# An antibody Fv against a MoaD/ThiS family protein

The target was a MoaD/ThiS family protein from Nitrosopumilus sp.

Target sequence: MSSQIHITALYFASAKDATGRRKESIKLPEGTTIRELLLKITSIHPRITNILNTMQISVNYKVVVVDTILKEADEVALLPPVSGG

Starting Fv, numbered sequentially along each chain: VH: QVQLVQSGAEVKKPGASVKVSCRASGYTFDRDIFSWVRQAPGQGLEWMGWILAREDAKDYSQKLQGRVTMTTDTSTNTVYMELRTLQSDDTAVYYCARTNLSDIPFPGDITGSVWGQGTTVTVSS VL: DVVMTQSPLSLPVTLGQPASISCRSSQSLVDRYGNNLLNWFQQGPGQSPRRLIYKVSNRDSGVPDRFSGSGSGTDFTLKISRVEAEDVGVYYCMQSLTVRTTFGGGTKVEIK

Predicted structure:
């Protein structure tokens, strides 16, 4: 019934500390947004809850908004925030 | 316009379980996130957990971990919260709330504009 | 968990007079976009909670303009410019920066 996609989550800085890993393959329904992926990551790694909203999000090395729809084989990076100006 | 209608009041004995339902109407039950919040008599609001309507993501408050299970039934647009091993301090009004994922930047916001009417659960011997 | 502290706990007010409620968080509520994720709720007697304000100062639909919010970082304020009888109830601040959201302890507004 539902098609699945596979994406790679990449964890940097405090996200790596919170998850205990550098990367992770995550299986999601087709049409899933970044926002929904972040919920999934929180469900898998509850310790990330305090920092997730402060981290920068990129897909395939481009900074994106959380309503961006994910595609098969996308690389989603959770990057440290840009401090200062 | 979304309405959330919860199941009726329950009286339970210590050690029992309760399962409260929350039915969404007037809306397609697909990408919403639902939260459960309880309020003991004379007390403030306590977040219990959230579930994404697809059941592929959920999280529970640390206090309730192991005793609470949240599920959804997309065929009936219903969210369920089951609390097991009830104790007297679980006596409370239990609310469900729908979070609109529109312009809220993160899904932890249980404050969507729509709340259920509340379900009173009384735990007494 | 982020601790939210409200003051006062009880706020008796004369009709037509202003009311002010303070909320402080144990950590900054600023997200990746620079928004402060602080919300205010109202719960009238015997009623479900209702969101009044989101992201510090944005009034929800149908909320009278006598309600206003301000603040940033860790310190936030809800003001009612002229209290009306229908404003009686308990007011809660709530942070939504973390997925495990937390509420303040509440401020009971009542007419004296």
């Amino acid at each position: 019934m539902s098609s699945q996609i596979h994406i790679t989550a990449l964890y940097f800085a405090s996200a790596k500390d919170a998850t205990g890993r550098r990367k992770e393959s995550i299986k999601l329904p087709e049409g899933t947004t970044i926002r929904e992926l972040l919920l999934k990551i929180t469900s898998i790694h509850p310790r990330i809850t305090n920092i997730l909203n402060t981290m920068q999000i990129s897909v395939n090395y481009k900074v994106v908004v959380v309503d961006t729809i994910l595609k098969e084989a996308d690389e989603v990076a959770l990057l440290p925030p840009v401090s200062g100006g | 316009q979304v309405q959330l209608v919860q199941s009726g009041a329950e009286v339970k004995k210590p050690g029992a379980s309760v399962k409260v339902s929350c039915r969404a109407s007037g809306y397609t039950f697909d990408r919403d996130i639902f939260s459960w919040v309880r309020q003991a008599p004379g007390q403030g609001l306590e977040w219990m957990g959230w579930i994404l309507a697809r059941e592929d993501a959920k999280d529970y408050s640390q206090k309730l971990q192991g005793r609470v299970t949240m599920t959804t039934d997309t065929s009936t647009n219903t969210v369920y919260m089951e609390l097991r091993t009830l104790q007297s301090d679980d006596t409370a009004v239990y609310y469900c709330a729908r979070t609109n994922l529109s312009d809220i930047p993160f899904p932890g916001d249980i404050t969507g504009s729509v709340w259920g009417q509340g379900t009173t659960v009384t735990v007494s011997s | 968990d982020v601790v939210m502290t409200q003051s006062p706990l009880s706020l008796p007010v004369t009709l037509g007079q202003p009311a002010s409620i303070s909320c402080r968080s144990s950590q900054s509520l600023v997200d990746r976009y620079g928004n402060n994720l602080l919300n205010w709720f109202q719960q009238g007697p015997g009623q479900s909670p209702r969101r009044l304000i989101y992201k510090v100062s944005n009034r929800d639909s149908g909320v009278p303009d006598r309600f206003s919010g301000s603040g940033s970082g860790t310190d936030f304020t809800l003001k009612i410019s002229r209290v009306e009888a229908e404003d009686v109830g308990v007011y809660y601040c709530m942070q939504s920066l973390t997925v495990r959201t937390t509420f303040g302890g509440g401020t009971k507004v009542e007419i004296k």

All structures and effects described here were computed predictions, plausible but untested by experiment.

## The VH loops and the helix around target Glu36

Changing VH arginine 31 to alanine was expected to reduce affinity sharply. In CDR-H1, the arginine had formed a salt bridge with target Glu36 and a hydrogen bond to the backbone of target Gly31. Alanine, short and uncharged, could supply neither, and the parent sequence stayed.

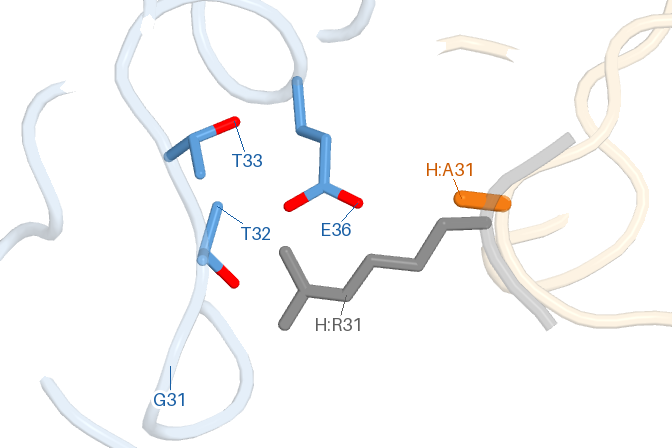
VH arginine 31 (gray) to alanine (orange), with target Gly31, Thr32, Thr33 and Glu36 (blue). Each close-up shows one of several predicted models, with close polar atoms joined by dashes; some don't hold up in repeat predictions, and the text doesn't count them.

A variant combining VH aspartate 59 to arginine, leucine 101 to arginine and proline 105 to alanine was also expected to reduce affinity greatly. VH Leu101 had rested against target Arg35, so an arginine there may have been repelled. The complex could not be modelled reliably, however, and no single substitution could be blamed.

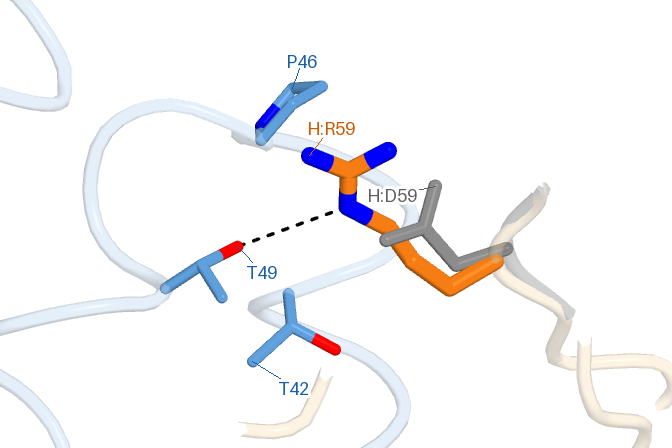
VH aspartate 59 to arginine, with target Thr42, Pro46 and Thr49.

Predicted affinity held steady with VH aspartate 56 to tyrosine. The backbone hydrogen bond to target Lys40 survived, and the ring added packing against target Leu28, Pro29 and Lys40. That extra contact brought no evident benefit, and aspartate was retained.

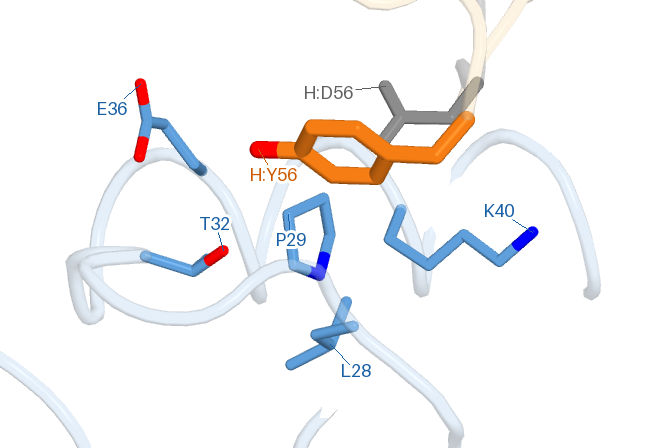
VH aspartate 56 to tyrosine, with target Leu28, Pro29 and Lys40.

VH arginine 54 to serine was expected to reduce affinity. The arginine had only grazed target Pro29, Thr32 and Glu36, but without it VH Arg31 lost its bond to target Gly31, and VH Ala57 left target Lys40. It may have supported these neighbours while complementing the nearby negative charge.

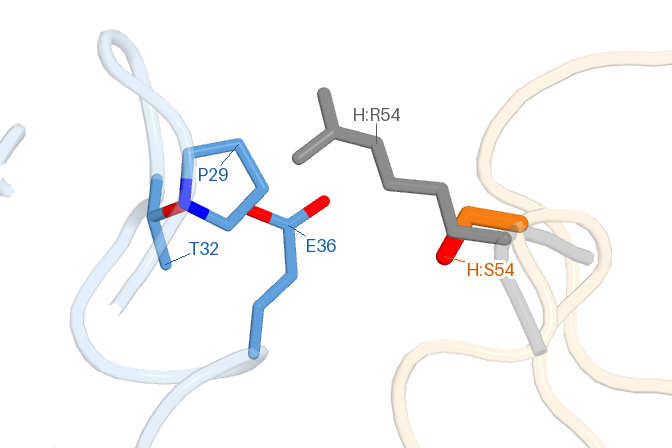
VH arginine 54 to serine, with target Pro29, Thr32 and Glu36.

Together, VH arginine 31 to tyrosine, VH leucine 101 to glutamine and VL tyrosine 33 to valine were expected to reduce affinity severely. No dependable structure emerged. Losing the charged partner of target Glu36 was a likely contributor, though packing against target Arg35 may also have suffered.

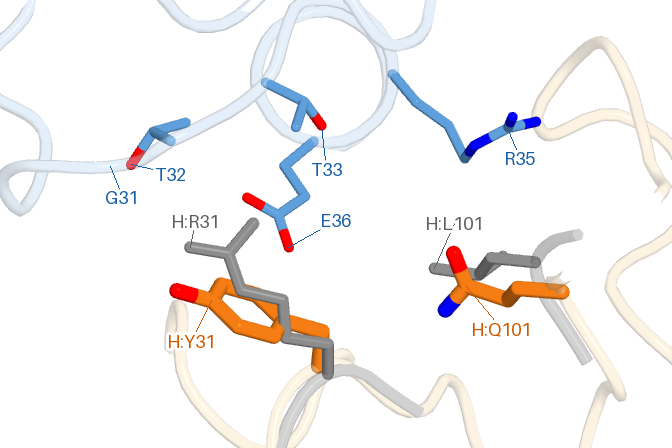
VH arginine 31 to tyrosine and leucine 101 to glutamine, with target Gly31, Arg35 and Glu36.

The next variant carried VH arginine 31 to glutamate, VH serine 102 to threonine and VL tyrosine 33 to leucine, and its predicted affinity fell steeply. Its placement was uncertain, but the charge reversal could have set one carboxylate against another at target Glu36. The other two positions had made little or no contact.

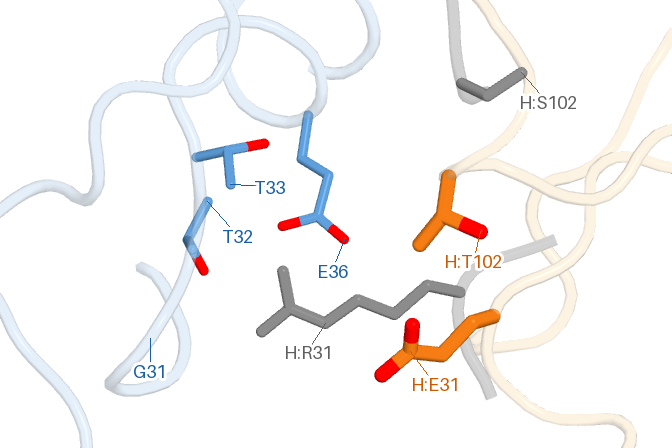
VH arginine 31 to glutamate and serine 102 to threonine, with target Gly31 and Glu36.

On its own, VH arginine 31 to tyrosine was expected to reduce affinity greatly. Again the binding geometry was unresolved. Since neither a small residue nor a bulky one could stand in, arginine's charge and hydrogen bonding probably mattered more than its size. The parent sequence was still the starting Fv.

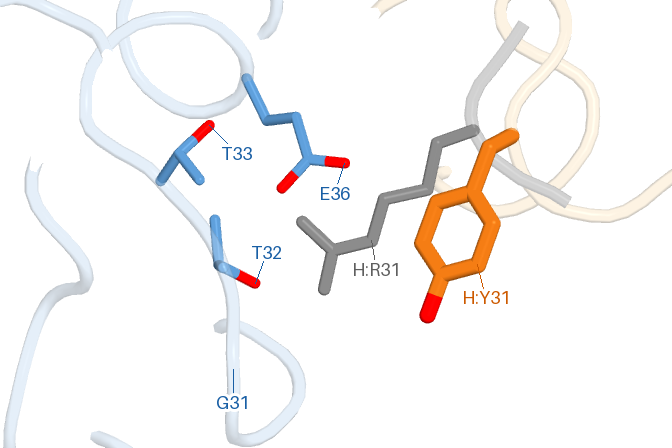
VH arginine 31 to tyrosine, with target Gly31, Thr32, Thr33 and Glu36.

In CDR-H2, VH aspartate 56 to tryptophan, alanine 57 to tyrosine and lysine 58 to asparagine were jointly expected to reduce affinity. The tryptophan met target Pro29, and the tyrosine lay against target Glu36, Leu39 and Lys40. However, VH position 56 lost its backbone bond to that lysine, suggesting that the rings displaced the loop.

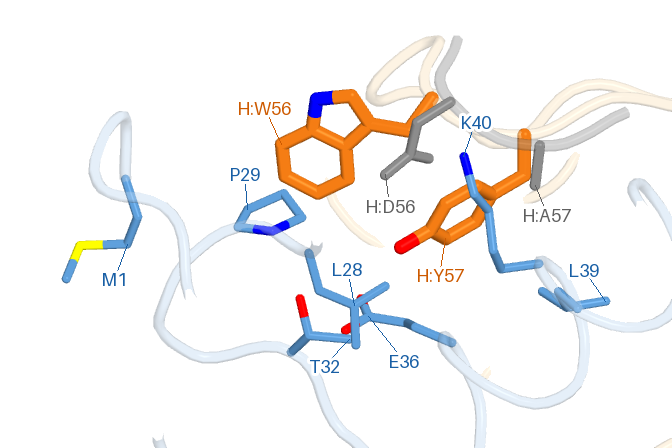
VH aspartate 56 to tryptophan and alanine 57 to tyrosine, with target Pro29, Leu39 and Lys40.

## CDR-L1 and CDR-H2

VL arginine 32 to glutamine was expected to enhance affinity, and this variant became the parent sequence. Glutamine kept the packing against target Thr54 and the hydrogen bond to the target Met55 backbone, while giving up bonds to target Leu52 and Asn53. Elsewhere, VH Arg54 gained a hydrogen bond to target Thr32, and VH Glu55 settled against target Thr32 and Glu36. The local contacts did not explain the gain, which may have reflected a reseating of the Fv.

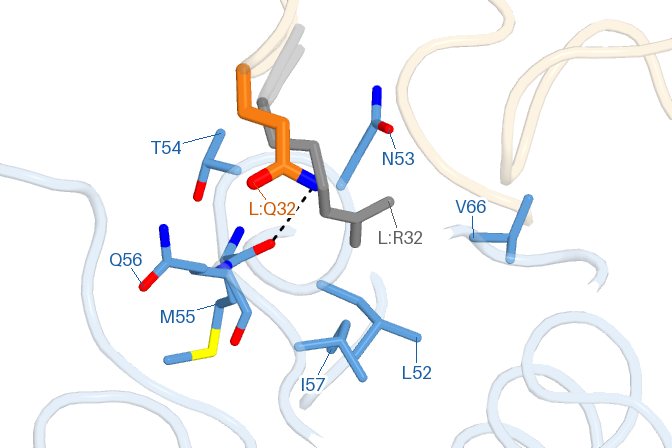
VL arginine 32 to glutamine, with target Leu52, Asn53, Thr54 and Met55.

Against this new parent sequence, VH lysine 58 to glutamate, VH aspartate 59 to tyrosine and VL leucine 37 to tyrosine were expected to reduce affinity. VH Glu58 preserved the backbone bond to target Ser43, VH Tyr59 packed against target Thr42 and Pro46, and VL Tyr37 made no lasting contact. Nothing in these contacts accounted for the loss.

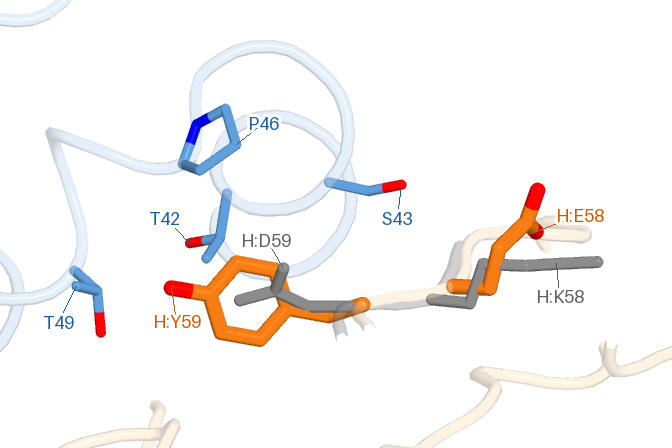
VH lysine 58 to glutamate and aspartate 59 to tyrosine, with target Thr42, Ser43 and Pro46.

With VH aspartate 56 to glutamate, VH alanine 57 to serine and VL aspartate 31 to phenylalanine, expected affinity dropped sharply. The phenylalanine leaned on target Asn53, but VH position 56 lost its bond to target Lys40, and VH Arg54 and Glu55 lost theirs to target Thr32. Loosening of CDR-H2 probably outweighed the new packing.

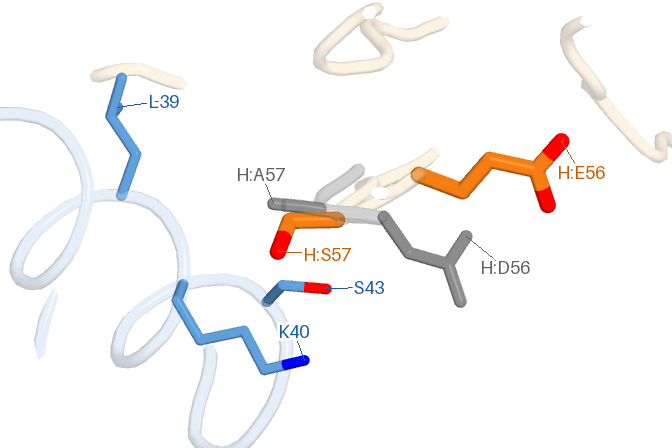
VH aspartate 56 to glutamate and alanine 57 to serine, with target Leu39, Lys40 and Ser43.

Combining VH arginine 31 to leucine, VH leucine 52 to asparagine and VL arginine 100 to glutamine was expected to reduce affinity greatly. Without a trustworthy structure, the cause could only be inferred. The substitutions removed a salt bridge to target Glu36, put a polar group beside target Leu39 and shortened a side chain that had touched target Thr49.

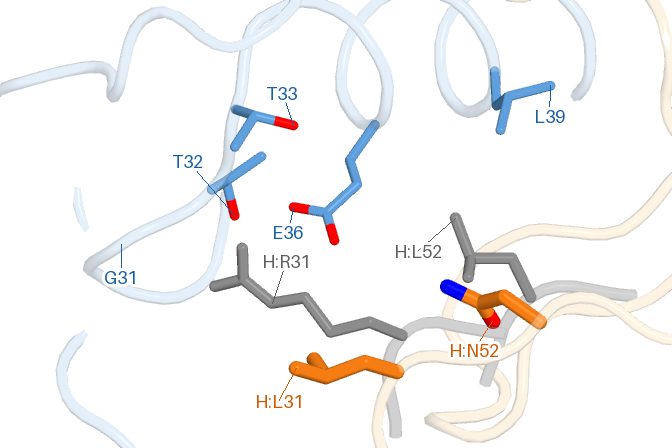
VH arginine 31 to leucine and leucine 52 to asparagine, overlaid on the parent pose, with target Glu36 and Leu39.

VH glutamate 55 to histidine, lysine 58 to arginine and isoleucine 104 to leucine were together expected to enhance affinity, and all three entered the parent sequence. VH Glu55 had sat close to the like charge of target Glu36. Histidine removed that pairing, kept the hydrogen bonds to target Thr32 and Lys40, and added packing against target Pro29. VH Arg58 retained the backbone bond to target Ser43, while VH Leu104 merely brushed target Arg35, to which the isoleucine's backbone had bonded. Relief of repulsion seemed the likeliest explanation, though it was not tested alone.

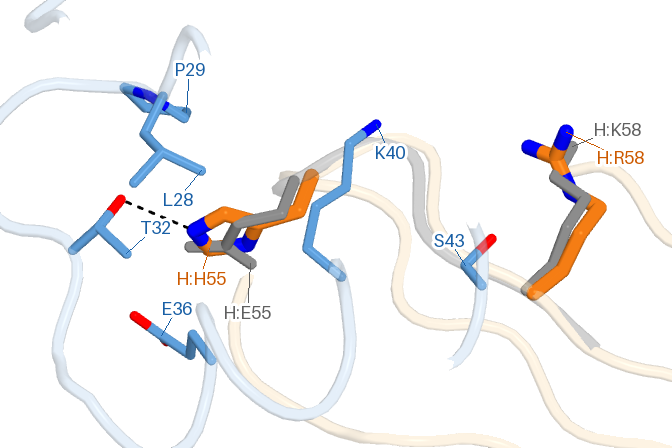
VH glutamate 55 to histidine and lysine 58 to arginine, with target Pro29, Thr32, Glu36 and Ser43.

## CDR-H2 and the two CDR3 loops

VH leucine 52 to lysine, VH aspartate 109 to tyrosine and VL threonine 98 to glutamine were expected to leave affinity about the same, and were not adopted. The lysine stayed against target Leu39 and formed a salt bridge with target Glu36. The glutamine hydrogen-bonded to target Asn50, while the tyrosine found no stable partner. The cost of stripping water from the new polar groups may have offset their bonds.

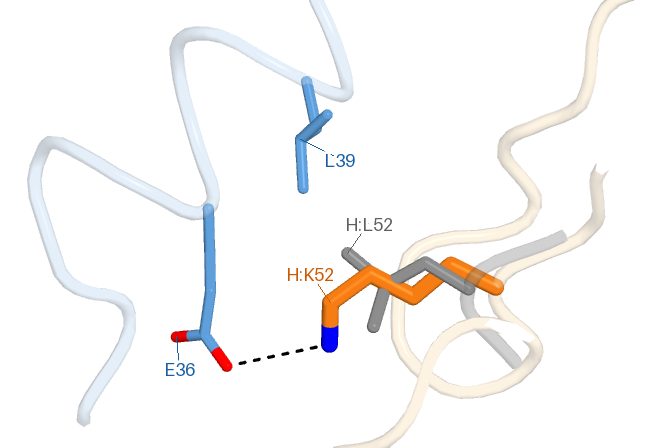
VH leucine 52 to lysine, with target Glu36 and Leu39.

A variant with VH arginine 54 to glutamate, VH histidine 55 to phenylalanine and VL glutamine 32 to asparagine was expected to reduce affinity severely. In the parent sequence, VH Arg54 had formed a salt bridge with target Glu36 and a bond to the target Glu30 backbone, and both disappeared. Phenylalanine packed like histidine but could not hydrogen-bond to target Thr32. VL Asn32 kept the bond to target Met55, so the VH substitutions were the likelier cause.

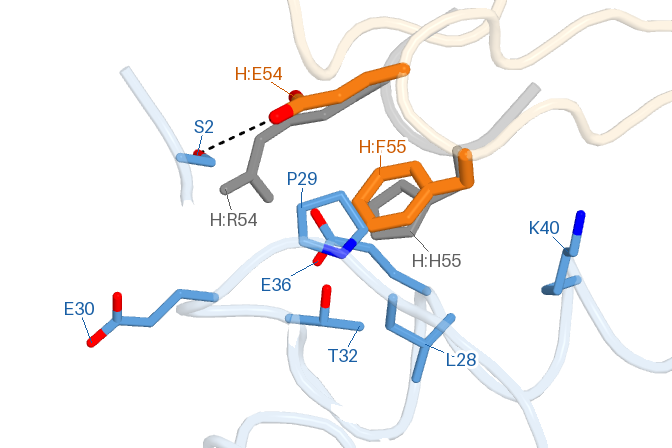
VH arginine 54 to glutamate and histidine 55 to phenylalanine, with target Glu30, Thr32 and Glu36.

After VH aspartate 59 to glycine, VL threonine 98 to arginine and VL arginine 100 to serine, predicted affinity was essentially unchanged, and the parent sequence stood. VL Arg98 bonded to both the backbone and side chain of target Asn50, while VL Ser100 surrendered most of the contact with target Thr49. Gain and loss may have cancelled.

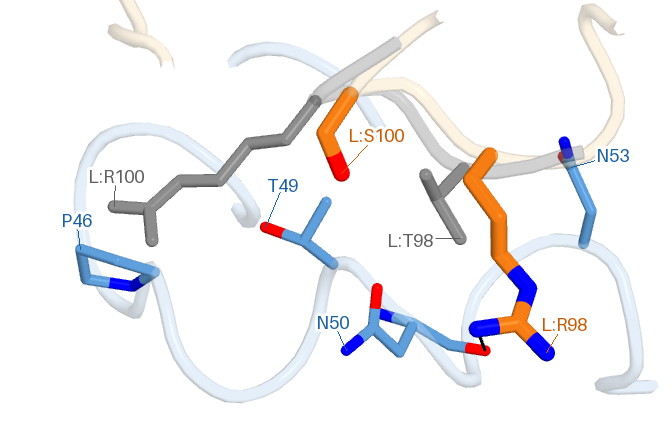
VL threonine 98 to arginine and arginine 100 to serine, with target Thr49 and Asn50.

VH aspartate 109 to tyrosine, VH glycine 112 to leucine and VL threonine 98 to glutamine were expected to enhance affinity, and were kept. Where aspartate had made no lasting contact, VH Tyr109 nestled among target Arg35, Leu38, Leu39, Leu52 and Asn53, a leucine-rich patch suited to an aromatic ring. VL Gln98 hydrogen-bonded to target Asn50, and the VH Gly108 backbone gained a bond to target Arg35. The same tyrosine and glutamine had brought no net gain alongside VH Lys52. VH Leu112, itself without steady target contact, may therefore have reshaped CDR-H3, or the lysine may have interfered earlier.

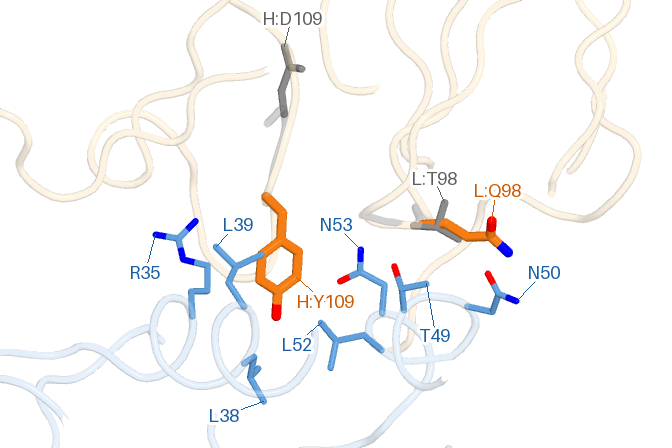
VH aspartate 109 to tyrosine and VL threonine 98 to glutamine, with the parent overlaid on the new pose beside target Arg35, Leu38, Leu39, Asn50 and Leu52.

## The whole interface

That variant was the best overall, with a confidently modelled interface and much higher predicted affinity than the starting Fv. It carried VH His55, Arg58, Leu104, Tyr109 and Leu112, plus VL Gln32 and Gln98.

Final sequence: VH: QVQLVQSGAEVKKPGASVKVSCRASGYTFDRDIFSWVRQAPGQGLEWMGWILARHDARDYSQKLQGRVTMTTDTSTNTVYMELRTLQSDDTAVYYCARTNLSDLPFPGYITLSVWGQGTTVTVSS VL: DVVMTQSPLSLPVTLGQPASISCRSSQSLVDQYGNNLLNWFQQGPGQSPRRLIYKVSNRDSGVPDRFSGSGSGTDFTLKISRVEAEDVGVYYCMQSLQVRTTFGGGTKVEIK

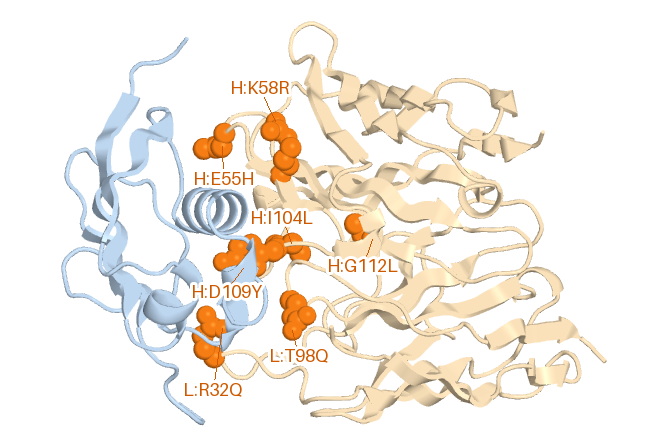
The final complex, with the target pale blue, the Fv pale orange and the substituted side chains as orange spheres.

The predictions favored positive charge around target Glu36, above all from VH Arg31 and also from VH Arg54, with a non-acidic hydrogen-bonding residue at VH position 55. Around target Leu39, the favored design placed hydrophobic and aromatic side chains: VH Ile33, Trp50, Leu52 and Tyr109, and VL Val99. Glutamine was preferred to arginine at VL position 32, beside the target Met55 backbone, and glutamine at VL position 98 offered target Asn50 a polar partner, though its own contribution was not isolated.

The predictions argued against replacing VH Arg31, bringing acidic residues near target Glu36, or remodelling VH positions 56 and 57 together. Added contacts alone often brought no predicted gain, as the aromatic residues tried in CDR-H2 showed.